The target is a LysM domain-containing protein from Actinomycetota.

Target sequence: MSASNVSSPAVAVAGPAETVAHPAYTVEAGDTLWDIATATAPTSDPRTVVGEIRELNGLSTGHVLQAGEVLMLPAAGRR

Starting minibinder: NKYRLYRRFVELLERGASETAILESLKEIIRRWRRFGISRSIIRFLMRRARQALPGAPAASFEELERLLRQ

Here is the predicted structure of the unmutated complex.
């Protein structure tokens, strides 16, 4: 029957790896990771989202954002 | 506050809401960006998310948002 092969464990869920790309965000003067995180995933704990951004981009906790820096952001809205 | 507006906007995107609902939500954010100190980069990021969610939307809808941002 149509059971488990519909939406099941195939995490490659929507076919090829192009279903969700990490969006790129170009930093401007005055941006903080906190503001970027809340705009990215406002329903998630900002501390968690900031940590995800740091991991994606190889940033230390003491990293100071530079204007023009491009950050990869976590895929939004994944549930 | 601005976080409630972000949350509403993202919820509409995730549900696949109508073009009108998504753009009205974004318009509310833009109207308050100066008062809340939201950066222009964040607004443009949110506009990009809306464009990606609304591939058939006419460019005129987004041009109005750009005009509001310039005010």
């Amino acid at each position: 029957m149509s059971a488990s092969n519909v939406s099941s464990p195939a995490v490659a869920v929507a076919g090829p790896a192009e279903t969700v790309a990490h969006p790129a965000y170009t930093v401007e003067a005055g941006d903080t990771l906190w503001d970027i995180a809340t705009a990215t995933a406002p329903t998630s704990d900002p501390r968690t989202v900031v940590g995800e951004i740091r991991e994606l981009n190889g940033l230390s906790t003491g990293h100071v954002l530079q204007a023009g820096e491009v950050l990869m952001l976590p895929a939004a809205g994944r549930r | 506050n601005k976080y409630r507006l972000y949350r509403r906007f993202v919820e509409l995107l995730e549900r696949g809401a109508s073009e009108t609902a998504i753009l009205e939500s974004l318009k509310e954010i833009i109207r308050r960006w100066r008062r809340f100190g939201i950066s222009r980069s964040i607004i443009r990021f949110l506009m990009r998310r809306a464009r990606q969610a609304l591939p058939g939307a006419p460019a005129a809808s987004f041009e109005e948002l750009e005009r509001l941002l310039r005010q």

Every structure and binding outcome here is a computed prediction, and none has been measured.

## Round 1: Ser41His + Phe45Thr

How does predicted binding respond to Ser41His + Phe45Thr?

Result: It is severely impaired, and the variant cannot be placed confidently. In the parent, the best design so far, both positions lie on helix 3. Ser41 hydrogen-bonds to the target's Glu28, and Phe45 rests against its Pro23, Tyr25 and Leu73. Histidine may crowd the first site, while threonine may leave the second underfilled.

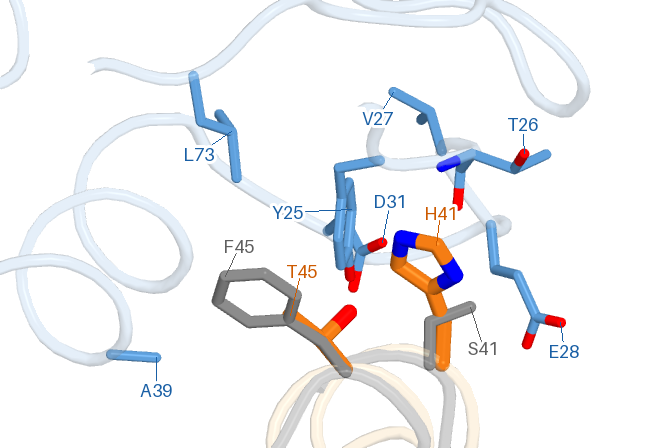
Ser41His + Phe45Thr overlaid on the parent's pose near the target's Tyr25, Glu28 and Leu73, with old side chains gray, new ones orange and target residues blue. Each close-up shows one of several predicted models, with close polar atoms joined by dashes; only those that persist from model to model count as bonds in the text.

## Round 2: Lys2Tyr + Glu14Asp

What does Lys2Tyr + Glu14Asp do to modelled affinity?

Result: It lowers it sharply, leaving no reliable pose. On the parent's helix 1, Lys2 forms a salt bridge with the target's Asp35, and Glu14 touches its Gly77. Tyrosine lacks the charge and aspartate has less reach, so either could be responsible.

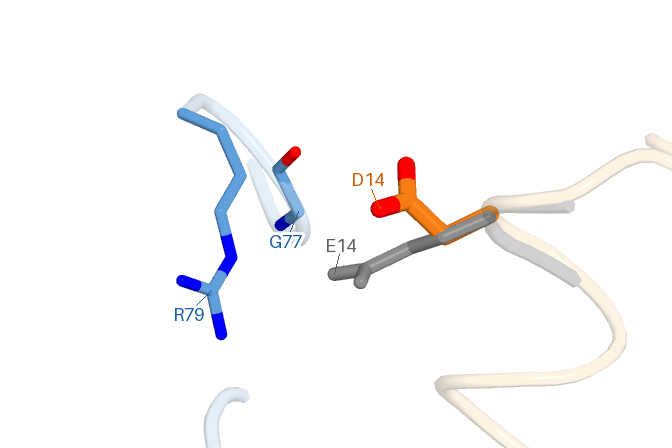
Glu14Asp overlaid on the parent's pose, with the target's Gly77 and Arg79.

## Round 3: Ser41Thr + Arg49Lys

Is Ser41Thr + Arg49Lys a predicted gain, loss or wash?

Result: A large loss, with the binding position uncertain. The parent's Arg49, on helix 3, hydrogen-bonds to the target backbone at Ala39 and Thr40, which lysine's single amino group may struggle to match. Threonine keeps Ser41's hydroxyl but adds a methyl, possibly awkward beside the target's Tyr25 and Glu28.

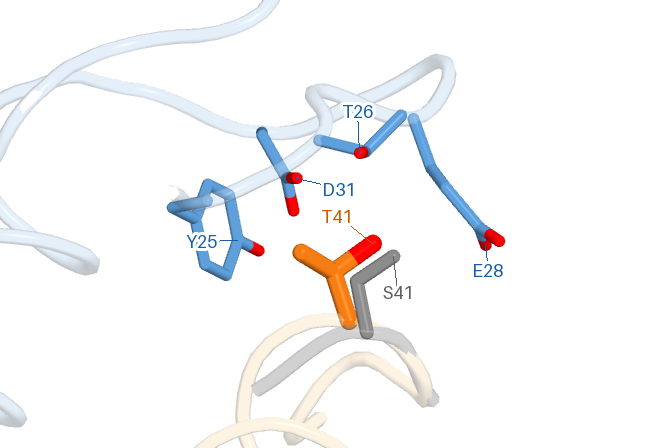
Ser41Thr overlaid on the parent's pose, with the target's Tyr25, Glu28 and Asp31.

## Round 4: Trp33Arg + Phe45Tyr

Is Trp33Arg + Phe45Tyr an upgrade?

Result: Yes, a predicted upgrade, and it becomes the parent. Tyr45 keeps the ring's contacts with the target's Pro23, Tyr25 and Leu73 and also reaches its Thr40, although the binder's Arg49 loses its bond to Ala39. Position 33, on helix 2, has no lasting target contact with either side chain. The tyrosine is the more visible explanation, but the pair shares the credit.

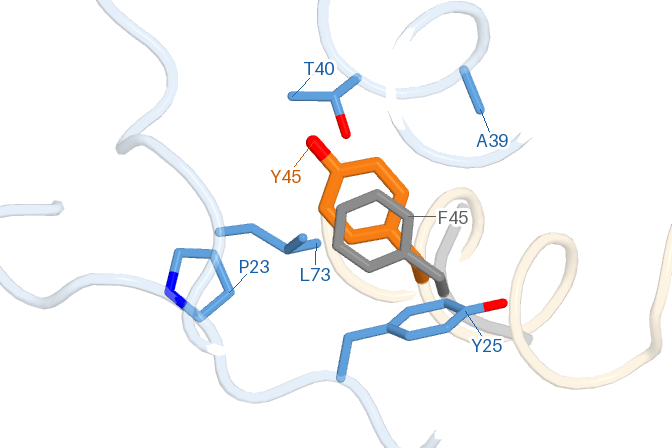
Phe45Tyr with the target's Pro23, Tyr25, Thr40 and Leu73.

## Round 5: Leu46Tyr

Is Leu46Tyr deleterious to binding?

Result: No, it is predicted to be neutral, and the parent stays. Leu46, on helix 3, only grazes the target's Ala39, whereas tyrosine packs against it and hydrogen-bonds to its backbone. Meanwhile the binder's Tyr45 loses touch with the target's Thr40, which may offset the new contacts.

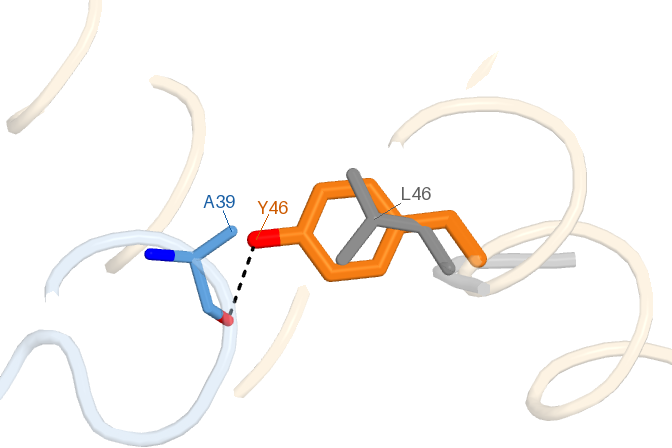
Leu46Tyr beside the target's Ala39.

## Round 6: Ser39Arg

How would you characterise predicted binding with Ser39Arg?

Result: Improved, so the substitution is carried forward. In the loop before helix 3, Ser39 hydrogen-bonds to the target's Tyr25 and Asp31. Arginine forms a salt bridge with Asp31, bonds to the Ala29 backbone and lies against Gly30, a plausible fit for an acidic loop. The binder's Ser41 takes over the bonds to Tyr25 and Asp31. Some contacts disappear, including the salt bridge from the binder's Lys2.

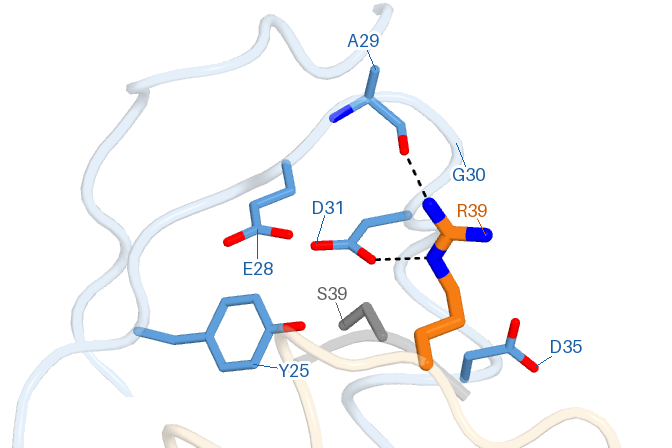
Ser39Arg with the target's Tyr25, Ala29, Gly30 and Asp31.

## Round 7: Val10Ala + Ser41Leu

What happens to computed affinity with Val10Ala + Ser41Leu?

Result: It falls steeply, and no trustworthy pose emerges. Val10, on helix 1, packs against the target's Pro42, and alanine offers less surface for that. Leucine cannot make Ser41's side-chain hydrogen bonds to the target's Tyr25 and Asp31. Both changes could contribute.

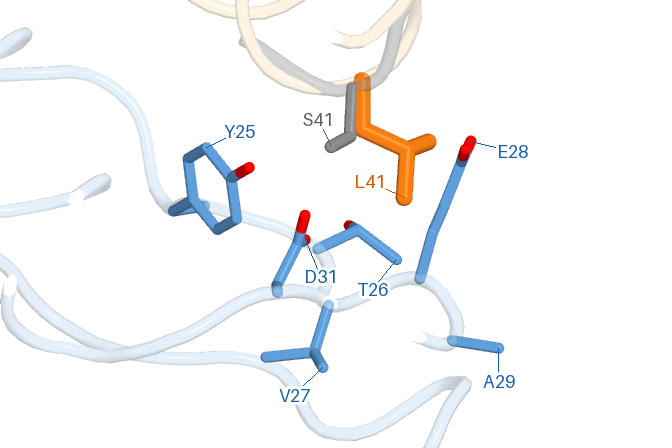
Ser41Leu overlaid on the parent's pose, with the target's Tyr25, Glu28 and Asp31.

## Round 8: Arg48Asp

Gain, loss or wash for Arg48Asp?

Result: A predicted wash, so the parent keeps Arg48. Aspartate at this helix 3 position still touches the target's Pro23 but gives up the hydrogen bond to its Ala24 backbone. Since even a charge reversal is tolerated, that bond probably contributes little.

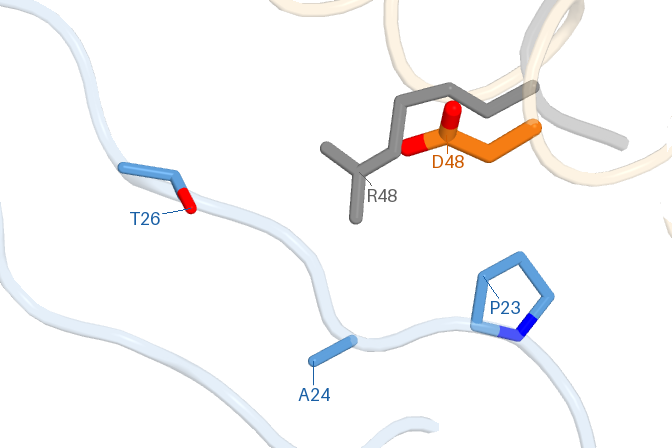
Arg48Asp with the target's Pro23 and Ala24.

## Round 9: Tyr6Leu + Tyr45Trp

Does Tyr6Leu + Tyr45Trp count as an upgrade?

Result: No, it is a major predicted downgrade. On helix 1, Leu6 keeps Tyr6's contacts with the target's Ala39 and Pro42 but misses Thr38. Trp45 packs against the same residues as tyrosine, while trading a hydrogen bond to the target's His22 for one to its Pro23 backbone. These modest shifts do not readily explain so large a drop.

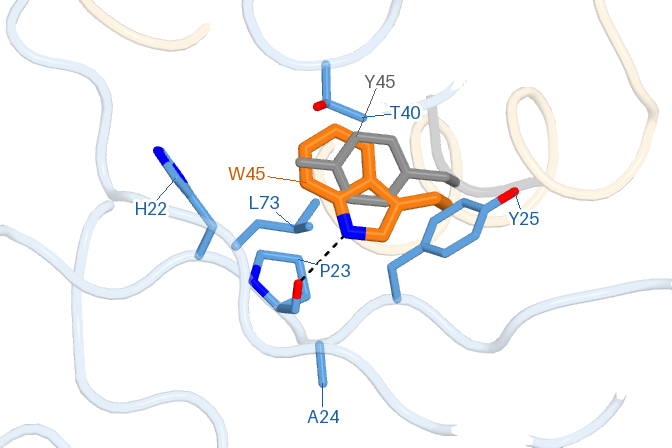
Tyr45Trp with the target's His22, Pro23, Tyr25, Thr40 and Leu73.

## Round 10: Gln52Asp

Does Gln52Asp harm binding?

Result: Yes, it is predicted to be deleterious. Gln52, on helix 3, brushes the target's Ala21, His22 and Pro23, while aspartate makes no lasting contact. The binder's Arg48 and Arg49 also come away from Pro23. Perhaps the nearby negative charge draws those arginines off the target.

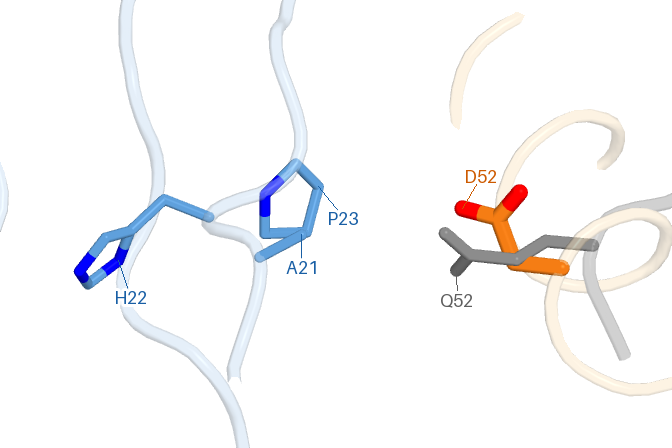
Gln52Asp near the target's Ala21, His22 and Pro23.

## Round 11: Arg39Lys

What is the predicted binding outcome of Arg39Lys?

Result: Greatly impaired binding. Lysine still touches the target's Gly30 but loses both the Asp31 salt bridge and the Ala29 backbone bond. The binder's Arg48 and Arg49 leave the target's Pro23, and regaining the Lys2 salt bridge does not compensate. Positive charge alone seems insufficient here: arginine's broad guanidinium group can engage several partners at once.

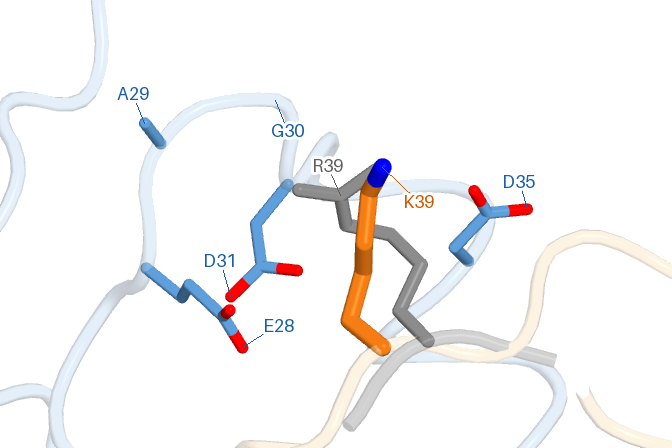
Arg39Lys with the target's Ala29, Gly30 and Asp31.

## Round 12: Tyr6Val + Arg15Ile

What does Tyr6Val + Arg15Ile do to expected affinity?

Result: It lowers it greatly. Tyr6 covers the target's Thr38, Ala39 and Pro42, but valine only skims the last two. Position 15, also on helix 1, has no stable target contact before or after. As in round 9, a smaller residue 6 accompanies a large loss, suggesting that the ring matters, though neither round isolates it.

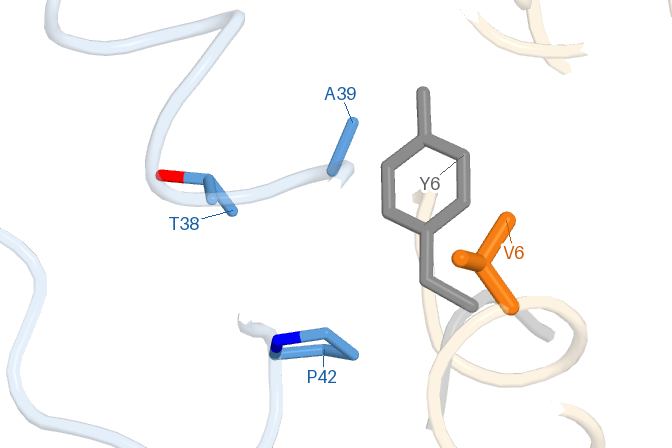
Tyr6Val with the target's Thr38, Ala39 and Pro42.

## Round 13: Tyr3Phe

Where does Tyr3Phe land: gain, loss or wash?

Result: A wash in the prediction, and Tyr3 stays. Either ring at this helix 1 position leans on the target's Thr38, so the hydroxyl appears dispensable.

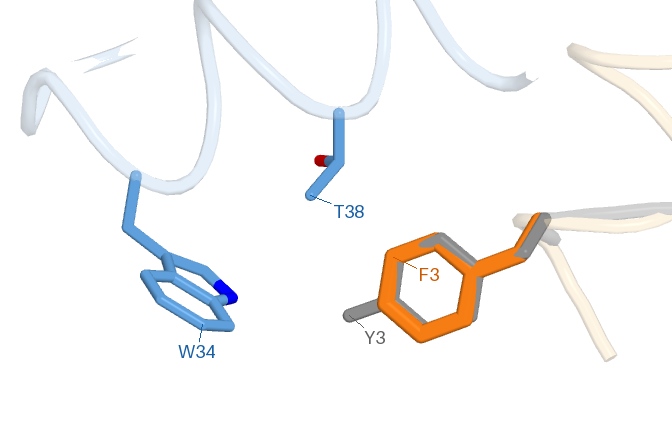
Tyr3Phe with the target's Trp34 and Thr38.

## Round 14: Glu11Gln + Leu46Tyr

Is Glu11Gln + Leu46Tyr an upgrade on the parent?

Result: Yes, a modelled upgrade, and both substitutions are kept. Tyr46 again packs against the target's Ala39 and bonds to its backbone. Residue 11, on helix 1, just grazes the target's Thr43 in either form, though shedding a negative charge may suit this acidic target. Leu46Tyr alone was neutral in a parent lacking Arg39, so the gain could reflect Gln11, the changed background or a combination.

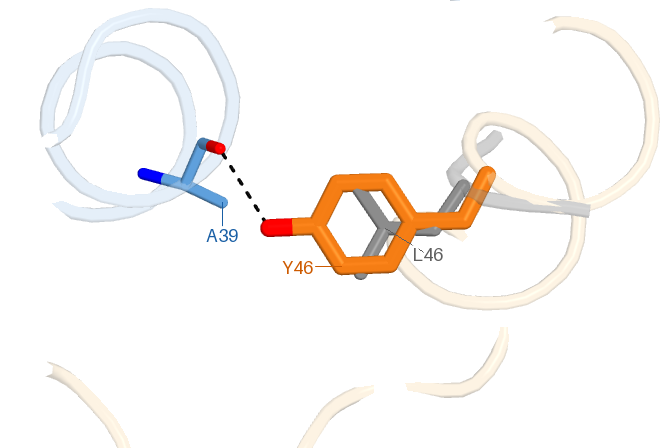
Leu46Tyr with the target's Ala39.

## Round 15: Arg7Gln + Ser41Ala

Is Arg7Gln + Ser41Ala deleterious?

Result: Yes, predicted binding weakens. On helix 1, Gln7 gains a bond to the target's Pro42 backbone but loses Arg7's contact with Thr43. Ala41 still fits against the target's Tyr25 and Glu28, bonding to the latter through backbone, but lacks serine's bonds to Tyr25 and Asp31. The binder's Tyr45 also releases the target's His22. Lost hydrogen bonding is a plausible cause.

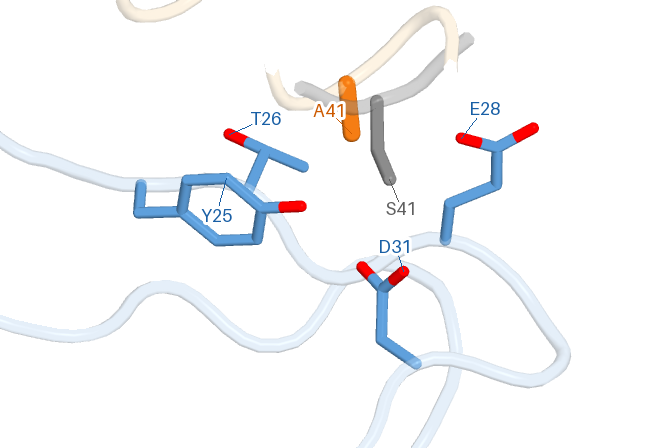
Ser41Ala with the target's Tyr25, Glu28 and Asp31.

## Round 16: Tyr3Ser + Ser41Arg

How does modelled binding fare with Tyr3Ser + Ser41Arg?

Result: It is badly impaired. Ser3 no longer holds contact with the target's Thr38. Arg41 lies along the target's Tyr25, Thr26 and Glu28 without serine's hydrogen bonds. The binder's Arg39, Tyr45 and Tyr46 each lose a packing partner, hinting that the bulky arginine displaces its neighbours, although the missing ring may matter too.

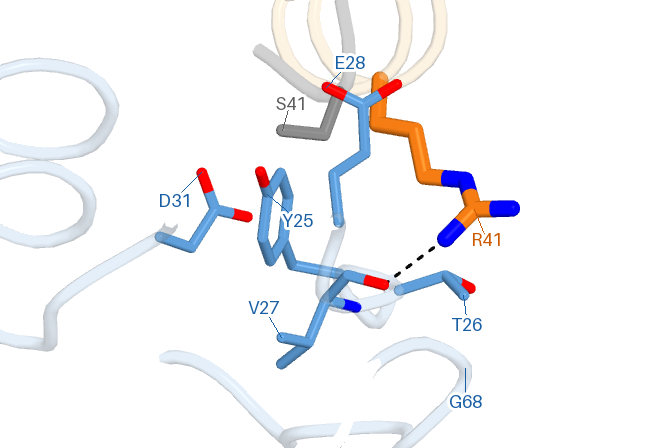
Ser41Arg with the target's Tyr25, Thr26, Glu28 and Asp31.

## Round 17: Arg40Gly + Tyr45Phe

What does Arg40Gly + Tyr45Phe do to predicted affinity?

Result: It lowers it. Glycine removes Arg40's salt bridge with the target's Glu28 and may loosen the start of helix 3. Phe45 keeps the target's Pro23, Tyr25 and Leu73 but loses the His22 hydrogen bond and the Thr40 contact. This fits a useful role for the hydroxyl without proving one.

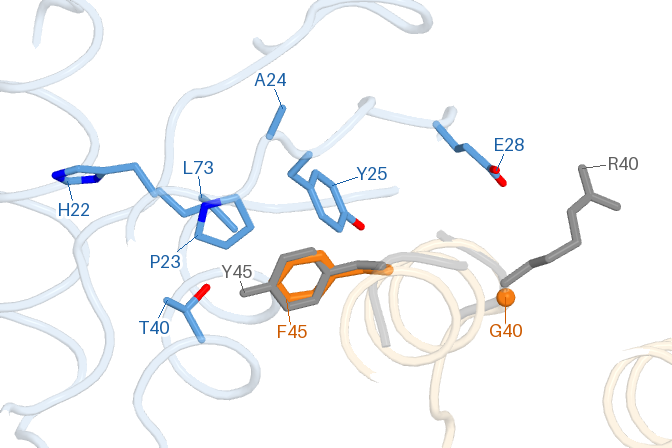
Arg40Gly + Tyr45Phe with the target's His22, Tyr25, Glu28 and Thr40.

## Round 18: Tyr46His

Is Tyr46His a gain, a loss or a wash?

Result: A predicted loss. Histidine keeps the bond to the target's Ala39 backbone but packs against Thr40 instead of Ala39. The binder's Arg7, Arg39 and Ser41 each lose a contact, though Ser41 gains another. The smaller ring may seat the binder differently, so the backbone bond alone seems not to be enough.

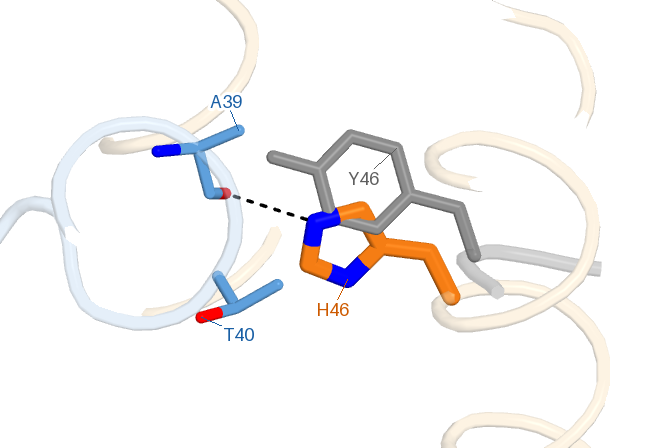
Tyr46His with the target's Ala39 and Thr40.

## What the target wants

The best design is the round 14 parent, carrying Glu11Gln + Trp33Arg + Ser39Arg + Phe45Tyr + Leu46Tyr. It is predicted to bind far better than the starting design, with a confidently modelled interface.

Final sequence: NKYRLYRRFVQLLERGASETAILESLKEIIRRRRRFGIRRSIIRYYMRRARQALPGAPAASFEELERLLRQ

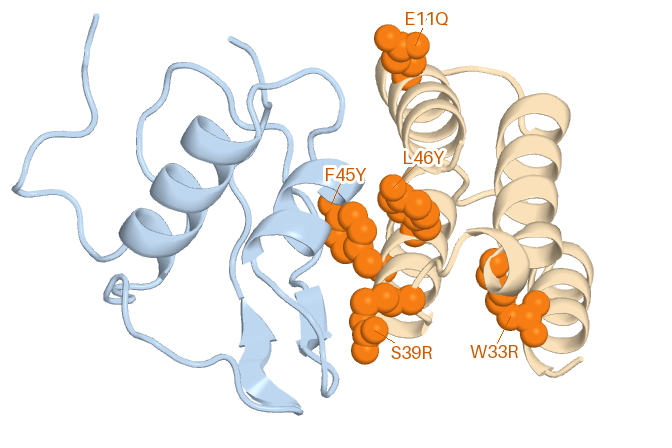
The final complex, with the target pale blue, the binder pale orange and side chains that differ from the start as orange spheres.

The predictions favor positive and polar groups facing the target's acidic loop. The clearest case is arginine at binder position 39, which engages the target's Asp31 and Ala29 backbone and outperforms both serine and lysine. The binder's Arg40 and Arg44 pair with the target's Glu28. Position 41 appears to need a small hydrogen-bonding residue: every replacement for serine fared worse, though always alongside a second substitution.

Further along helix 3, the predictions favor tyrosine at 45, against the target's Pro23, Tyr25, Thr40 and Leu73, and tyrosine over histidine at 46, against its Ala39. On helix 1, they support keeping Tyr6, Arg7 and Val10 around the target's Pro42 and a ring at 3 against its Thr38, though the losses there all come from paired changes.

Phenylalanine at binder position 3 and aspartate at 48 are tolerated. The predictions argue against lysine at 39, histidine at 46 and aspartate at 52, and more tentatively against bulk at 41 or smaller side chains at 6 and 45.